The target is a putative endonuclease from Bacteroidota, possibly a single domain of the full protein.

Target sequence: MWAFLIFSTFSMKEFYVYAIKSLERNYIYVGMTDNPERRFDEHNSGKGKATKPYAPFRMIFLEKVGPREAARKREKYLKSGVGKEFLRNLI

Starting nanobody (VHH), numbered sequentially along the chain: QVQLQESGGGLVQAGGSLRLSCTASGRTLSIDAMGWFRQAPGKDREFVAAINWEDGSTDNAGSVKGRFTISRDNAKNTVYLQMNSLKPEDTAVYYCAASLVTNYGLEQGYLYWGQGTQVTVSS

The two are predicted to dock like this:
């Protein structure tokens, strides 16, 4: 095993924050993921435990953030009252 | 899971026209918007135009309003950028981008990116 291969092939996951809006209910969910398309499909197929009762959804916000810790901070903001109001103004 | 293929770039004289195309393949049903960004040498990438896939609504950057028109052909999963009255300042690499959400000018909201096509406008 080549030590320099480990450093040169190391891949940093890119994290996104997103928000989805129920098409039928007054409900917005905020999350973070490294794969927005897969996660959105999961919510719409009823695999999101907290979101299942509110499916189907449309995505209303998507932002590439980068490192996991930065995405968690951005997610926390969007889950706050101020962040939720920002999201409501997008629809 | 979505691949974007640009075409139509090239060399054109100032005052001329050019049409860029971008075809999406793969899991295209999840796409809500497509758009164009551009990057000139030594400059940040900037928004050019975007279109909502379902309702066809558009937005253009102020610098290209009245000169560039974005349009779509849903049957071909293709968007077009018609560029008229080209100026040397329009010289850049043009990138097609796609998103799960319509975020017109928000670059970080675009999930999929093409490799870019060069547009060079000679004076």
């Amino acid at each position: 095993m080549w030590a320099f291969l480990i450093f040169s092939t190391f891949s940093m996951k890119e994290f996104y924050v997103y928000a989805i809006k129920s098409l039928e209910r007054n409900y917005i969910y905020v999350g973070m993921t490294d794969n927005p398309e897969r996660r959105f499909d999961e919510h719409n197929s009823g695999k999101g435990k907290a979101t299942k009762p509110y499916a189907p959804f449309r995505m209303i916000f998507l932002e590439k953030v980068g490192p996991r810790e930065a995405a968690r901070k951005r997610e926390k903001y969007l889950k706050s009252g101020v962040g939720k109001e920002f999201l409501r103004n997008l629809i | 899971q979505v691949q974007l293929q640009e075409s139509g770039g090239g060399l054109v004289q100032a005052g001329g026209s050019l049409r860029l195309s971008c075809t999406a393949s793969g899991r295209t049903l999840s796409i809500d918007a497509m758009g164009w960004f551009r990057q000139a040498p030594g400059k940040d990438r900037e928004f050019v135009a975007a279109i909502n896939w379902e309702d066809g609504s558009t937005d253009n950057a102020g610098s290209v309003k009245g000169r560039f028109t974005i349009s779509r052909d849903n049957a071909k999963n293709t968007v077009y950028l018609q560029m008229n009255s080209l100026k040397p300042e329009d010289t850049a690499v043009y990138y097609c981008a796609a998103s799960l959400v319509t975020n017109y000018g928000l670059e970080q909201g675009y999930l999929y990116w093409g490799q870019g096509t060069q547009v060079t406008v000679s004076s």

All structures and binding effects described here are computed, and none has been measured.

## Design 1: Q108E

Q108E, in the binder's CDR3, is predicted to bind far worse than the starting nanobody, which remains the template (the best design so far, on which each edit is made). Q108 lies against the target's K64 and shares a backbone hydrogen bond with it, whereas the variant cannot be placed reliably. The contacts do not explain this, since glutamate might be expected to suit a neighbouring lysine.

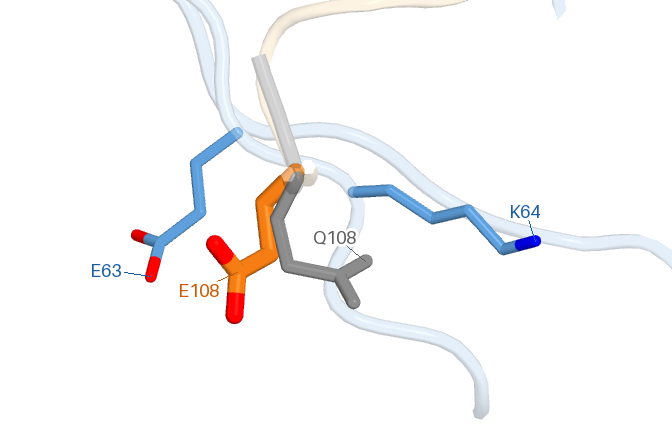
Q108E, laid onto the template's pose beside target E63 and K64, with the old side chain gray, the new one orange and target residues blue. These views use one predicted model apiece and draw its polar contacts as dashes; some don't hold up in repeat predictions, and the text doesn't count them.

## Design 2: R27Y/S99D/N103K

The calculation disfavors R27Y/S99D/N103K, and the edits are dropped. In the template, R27 of CDR1 forms salt bridges with target E37 and D41, while S99 and N103 of CDR3 only graze target L62. The variant has no dependable binding mode. Losing the salt bridges or placing charges beside a leucine could each be costly, but the effects cannot be separated.

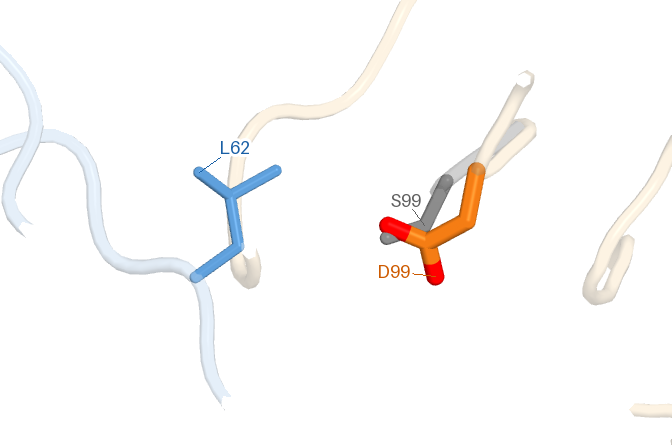
S99D near target L62, with the variant laid onto the template's pose.

## Design 3: V101T

V101T, in CDR3, is predicted to bind better and becomes the template. V101 rests against M59, I60 and L62 on a target strand; threonine keeps these contacts and adds F61.

The pose also shifts. Binder T102 now meets target R58 and makes a backbone hydrogen bond with M59, and binder Y112 leans against E37. The hydrogen bonds from binder S30 to E37 and Q108 to K64 are lost, as is the contact of L111 with P36. Threonine retains valine's branched shape while adding a hydroxyl, which may suit a strand presenting both nonpolar side chains and polar backbone.

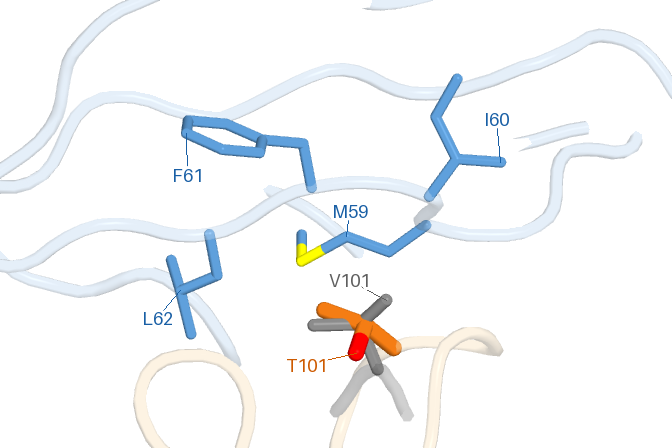
V101T with target M59, I60, F61 and L62.

## Design 4: L100I

With L100I, the nanobody is expected to be a much weaker binder, so the template is unchanged. L100 of CDR3 sits between the target's helix (P36, E37) and strand (M59, L62). The isoleucine variant yields no reliable complex. Branching closer to the backbone may fit poorly in this version of the loop, though no modelled contact confirms it.

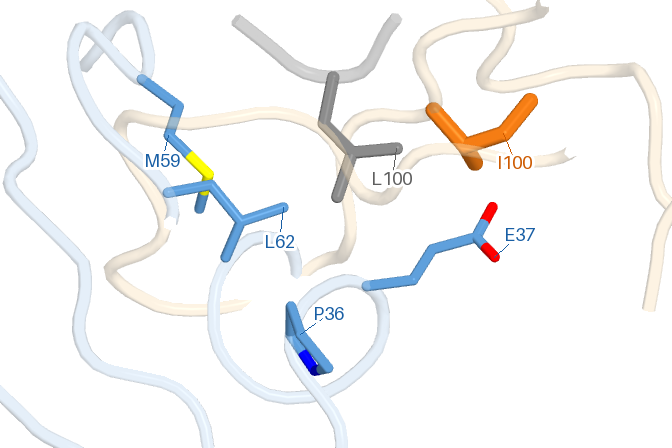
L100I, laid onto the template's pose among target P36, E37, M59 and L62.

## Design 5: S30Q

The CDR1 edit S30Q is predicted to be strongly deleterious and is not kept. S30 lies against target E37, while the glutamine variant has no well-defined position on the target. That one contact does not account for so large an effect.

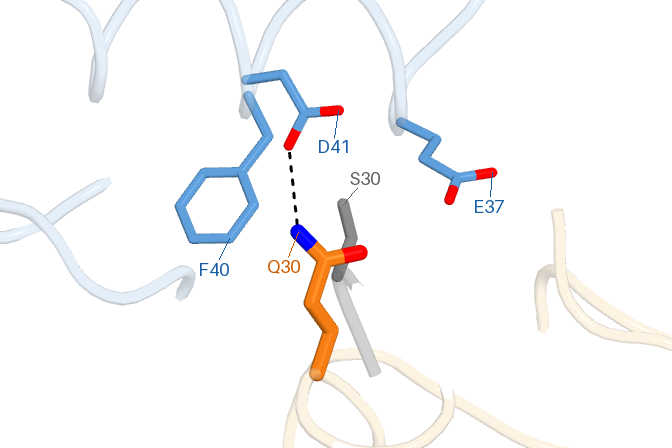
S30Q beside target E37, F40 and D41.

## Design 6: D32Y/S99T/G109A

D32Y/S99T/G109A is favored by the calculation, and all three edits enter the template. Position 32, in CDR1, makes no persistent contact before or after. In CDR3, T99 now brushes target L62, and A109 settles against that leucine, which glycine only skimmed.

Nearby, binder T101 gains hydrogen bonds to the backbone of target M59 and F61, and T102 gains one to the backbone of I60. T101 gives up its packing with I60 and F61, and L100 leaves L62. The added methyl groups may help seat the loop along the strand, but no single edit can be credited.

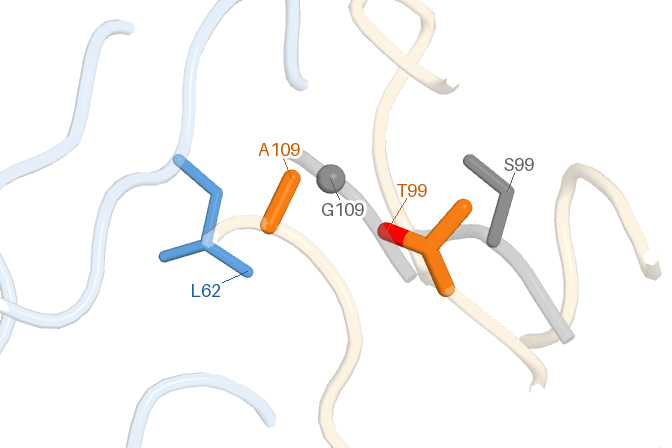
G109A and S99T around target L62.

## Design 7: S30R/T102S/Q108E

S30R/T102S/Q108E is predicted to bind worse and is set aside. Where S30 only skirted target E37, arginine reaches F40 and forms a salt bridge with D41. E108 preserves glutamine's contacts with target E63 and K64. S102 keeps the backbone bond with M59 but loses threonine's contact with R58 and hydrogen bond to I60, and binder L100 parts from M59. These losses along the strand plausibly outweigh the new salt bridge.

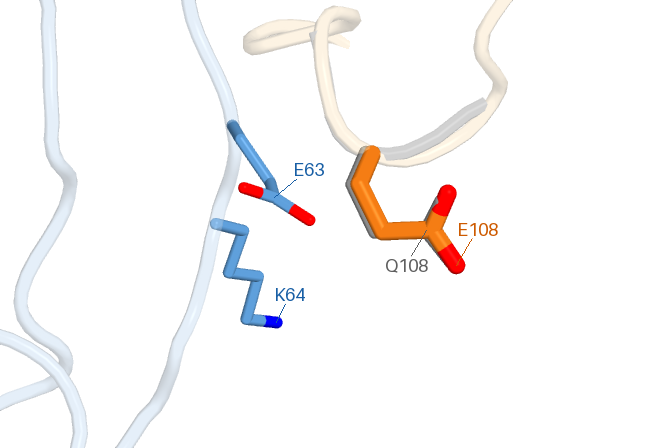
Q108E beside target E63 and K64.

## Design 8: N103M

A much weaker binder is expected from N103M, which leaves the template in place. N103 lies against target F61 and hydrogen-bonds to the backbone of L62. Methionine touches I60, F61 and L90 but cannot make that bond. Binder T101 and T102 also lose their hydrogen bonds to the backbone of M59, F61 and I60, although S30 gains one to D41. The asparagine amide therefore appears to help align the neighbouring residues on the strand.

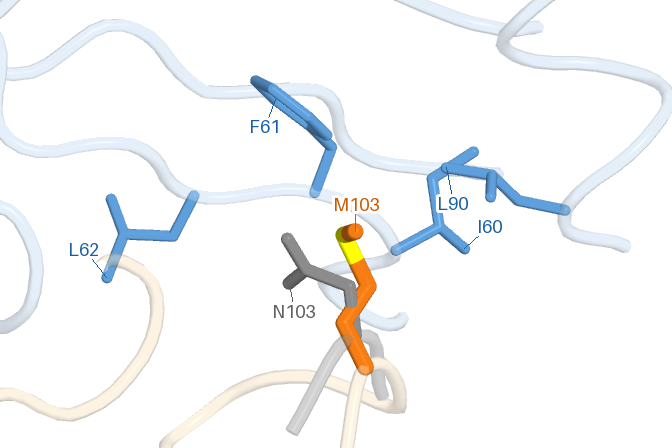
N103M with target I60, F61, L62 and L90.

## Design 9: S30N/T99I/L100I

The calculation strongly disfavors S30N/T99I/L100I, and none of it is retained. In the template, S30 and T99 make only glancing contact with target E37 and L62, respectively, and L100 rests on E37 and M59. The variant cannot be positioned with confidence, so its contacts cannot show which edit is responsible.

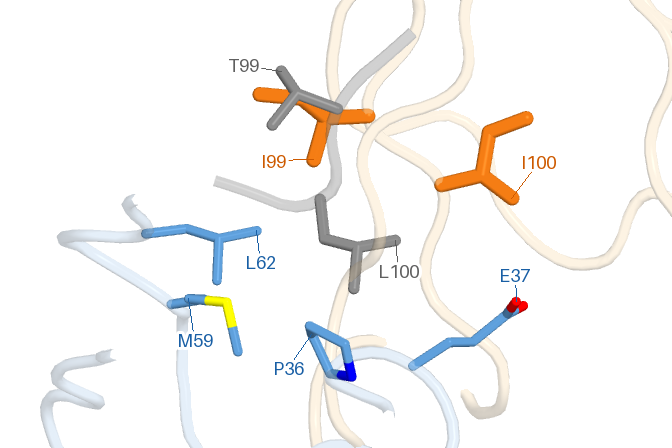
T99I and L100I, laid onto the template's pose near target P36, E37, M59 and L62.

## Design 10: L106M

L106M, in CDR3, is predicted to be neutral, and the template keeps leucine. Both side chains lie against target E63. This contact seems to need only some nonpolar surface, which either residue supplies.

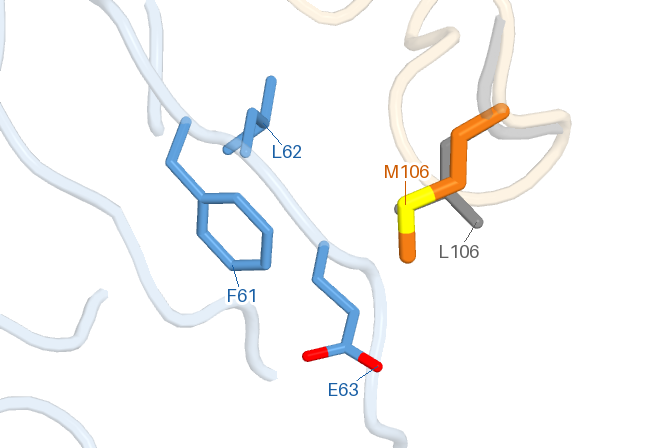
L106M near target F61, L62 and E63.

## Design 11: Q108S

Q108S is predicted to bind far worse and is discarded. Q108 covers target E63 and K64 and shares a backbone hydrogen bond with K64, whereas serine only brushes L62, E63 and K64. Binder T102 loses its hydrogen bond to I60, and N103 loses both its F61 contact and its bond to L62. A longer side chain at 108 probably steadies the loop along this stretch of strand.

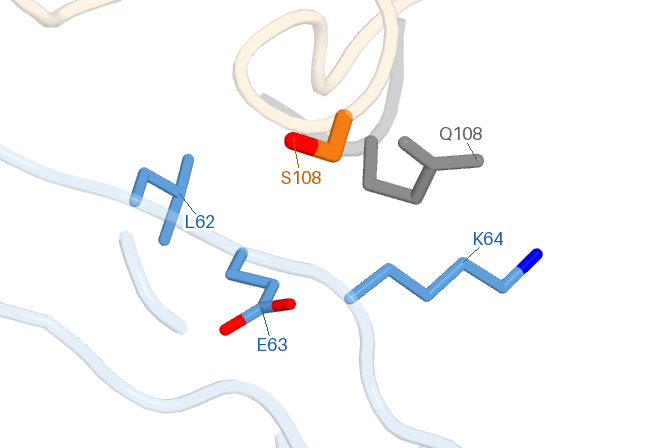
Q108S with target L62, E63 and K64.

## Design 12: L100F/T102A/Q108S

L100F/T102A/Q108S is expected to be a far weaker binder, so the template stands. F100 makes only marginal contact with target F40 and M59, replacing leucine's packing with E37 and M59. A102 bonds through its backbone to I60 but loses R58 and M59. S108 touches K64 and hydrogen-bonds to its backbone, but no longer covers E63.

Binder T101 trades its backbone-directed hydrogen bonds for packing with I60 and F61, A109 leaves L62, and Y112 gains contact with E37. Q108S is strongly disfavored on its own, so the cost of the other two edits is uncertain.

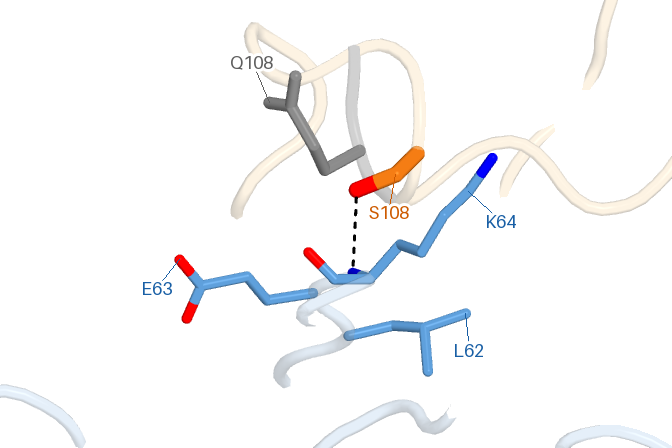
Q108S, as modelled in the triple variant, beside target L62, E63 and K64.

## Design 13: L111Y

The CDR3 edit L111Y is predicted to be highly deleterious and is not carried forward. L111 fits against a largely nonpolar patch formed by target Y16, P36 and L62. With tyrosine, no trustworthy complex emerges, perhaps because a rigid ring with a polar tip matches this patch less well than leucine does.

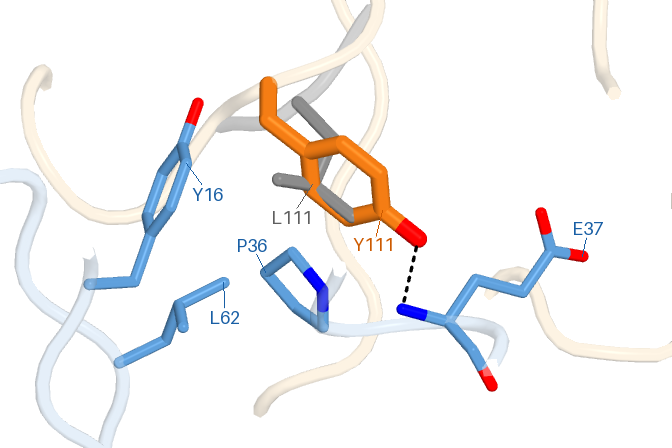
L111Y among target Y16, P36, E37 and L62.

## Design 14: L100I

On the current template, L100I is predicted to bind far better, and it is adopted. Leucine touches target E37 and M59; isoleucine keeps both and adds P36 and F40, apparently filling the space between helix and strand more completely.

The same edit is strongly disfavored in design 4, whose template lacks D32Y/S99T/G109A. Those edits may position the loop so that isoleucine fits. The comparison also suggests that the predicted loss in design 9 arises from S30N, T99I or their combination with I100.

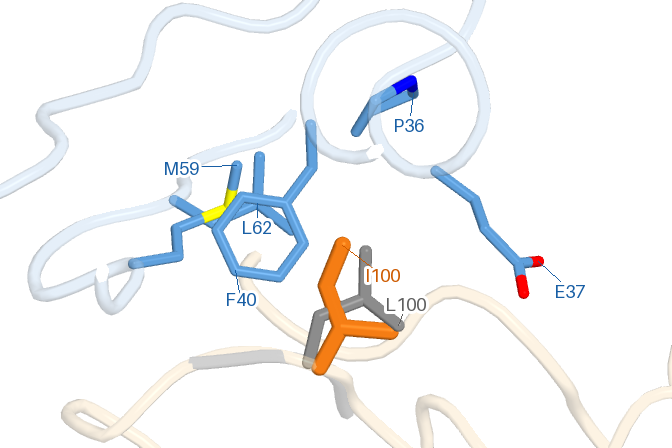
L100I with target P36, E37, F40, M59 and L62.

## Design 15: Q108E

Q108E is now predicted to leave binding about the same, and glutamine stays in the template. Both residues lie against target E63 and K64 and make the backbone hydrogen bond with K64. Here, side-chain length seems to matter more than charge. The contrast with design 1 indicates that tolerance for glutamate depends on the rest of the binder.

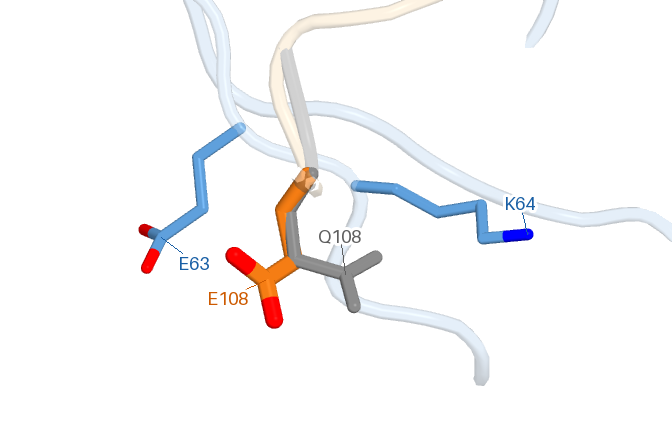
Q108E alongside target E63 and K64.

## Design 16: I100T/T102S/L111V

I100T/T102S/L111V is heavily disfavored by the calculation and is dropped. In the template, I100 contacts target P36, E37, F40 and M59, T102 engages R58 through I60, and L111 covers Y16, P36 and L62. The variant has no reliable placement. Each edit shrinks a side chain at the interface, so lost packing is a likely cause, although the individual shares are unknown.

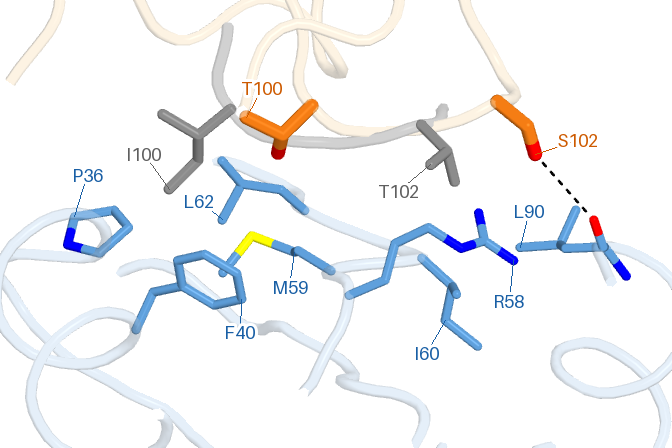
I100T and T102S near target P36, F40, R58, M59, I60, L62 and L90.

## Design 17: N103L

With N103L, the nanobody is predicted to bind much worse, and asparagine is retained. The template's contact with target F61 and hydrogen bond to the L62 backbone give way to an uncertain binding mode. Leucine resembles asparagine in shape but, like methionine in design 8, lacks the amide, which supports the inference that this hydrogen bond matters.

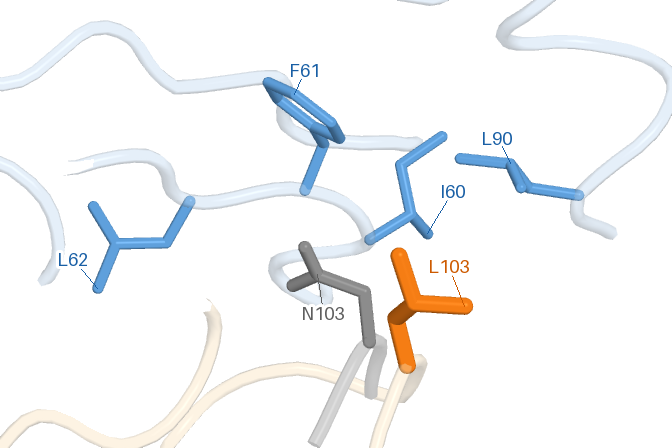
N103L beside target I60, F61, L62 and L90.

## Design 18: R27Y

R27Y alone is expected to give a far weaker binder and is not kept. R27 forms a salt bridge with target D41, whereas tyrosine only grazes E37. The acidic face of this helix appears to call for a long, positively charged partner, which may also explain part of the result in design 2.

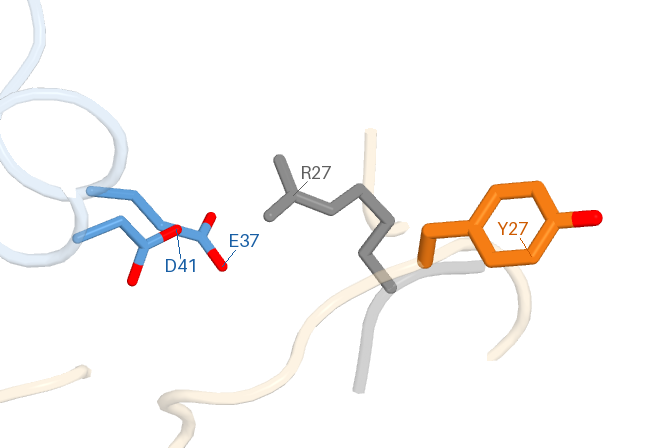
R27Y near target E37 and D41.

## What the predictions favor for this target

The best design overall is design 14, which carries D32Y/S99T/L100I/V101T/G109A and is predicted to bind far better than the starting nanobody, with a confidently modelled interface.

Final sequence: QVQLQESGGGLVQAGGSLRLSCTASGRTLSIYAMGWFRQAPGKDREFVAAINWEDGSTDNAGSVKGRFTISRDNAKNTVYLQMNSLKPEDTAVYYCAATITTNYGLEQAYLYWGQGTQVTVSS

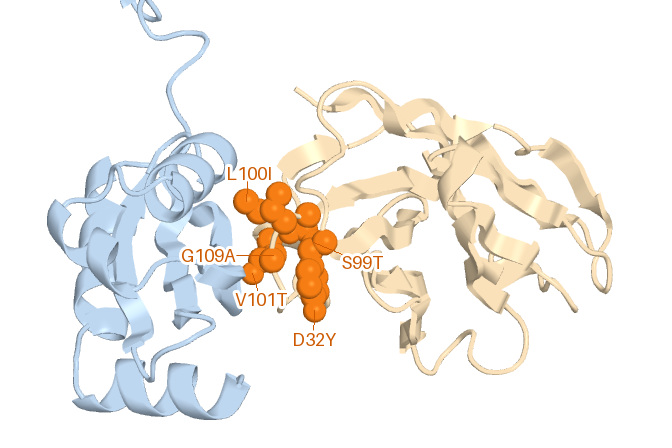
The final complex, with the target pale blue, the binder pale orange and side chains that differ from the start shown as orange spheres.

The predictions favor a CDR3 that follows the target strand from R58 to K64 and satisfies its backbone. Binder T101, T102 and N103 provide small polar side chains for this purpose, and Q108, or glutamate in the final setting, provides the length to cover E63 and K64. Nonpolar contacts flank these bonds: binder I100 fits between helix and strand, L111 covers target Y16, P36 and L62, and A109 rests on L62. Position 106 accepts leucine or methionine.

On the target's helix, the favored partners are a positive charge at binder position 27 for D41 and the hydroxyls of S30 and Y112 for E37. Binder E54, in CDR2, adds a salt bridge with target R58, though no edit tests it.

The calculations argue against nonpolar residues at binder position 103, serine at 108, tyrosine at 27 or 111, and glutamine at 30. Shortening T102 is also suspect, although it is tested only in combination. These preferences depend on context: isoleucine at 100 is favored only once D32Y/S99T/G109A is in place.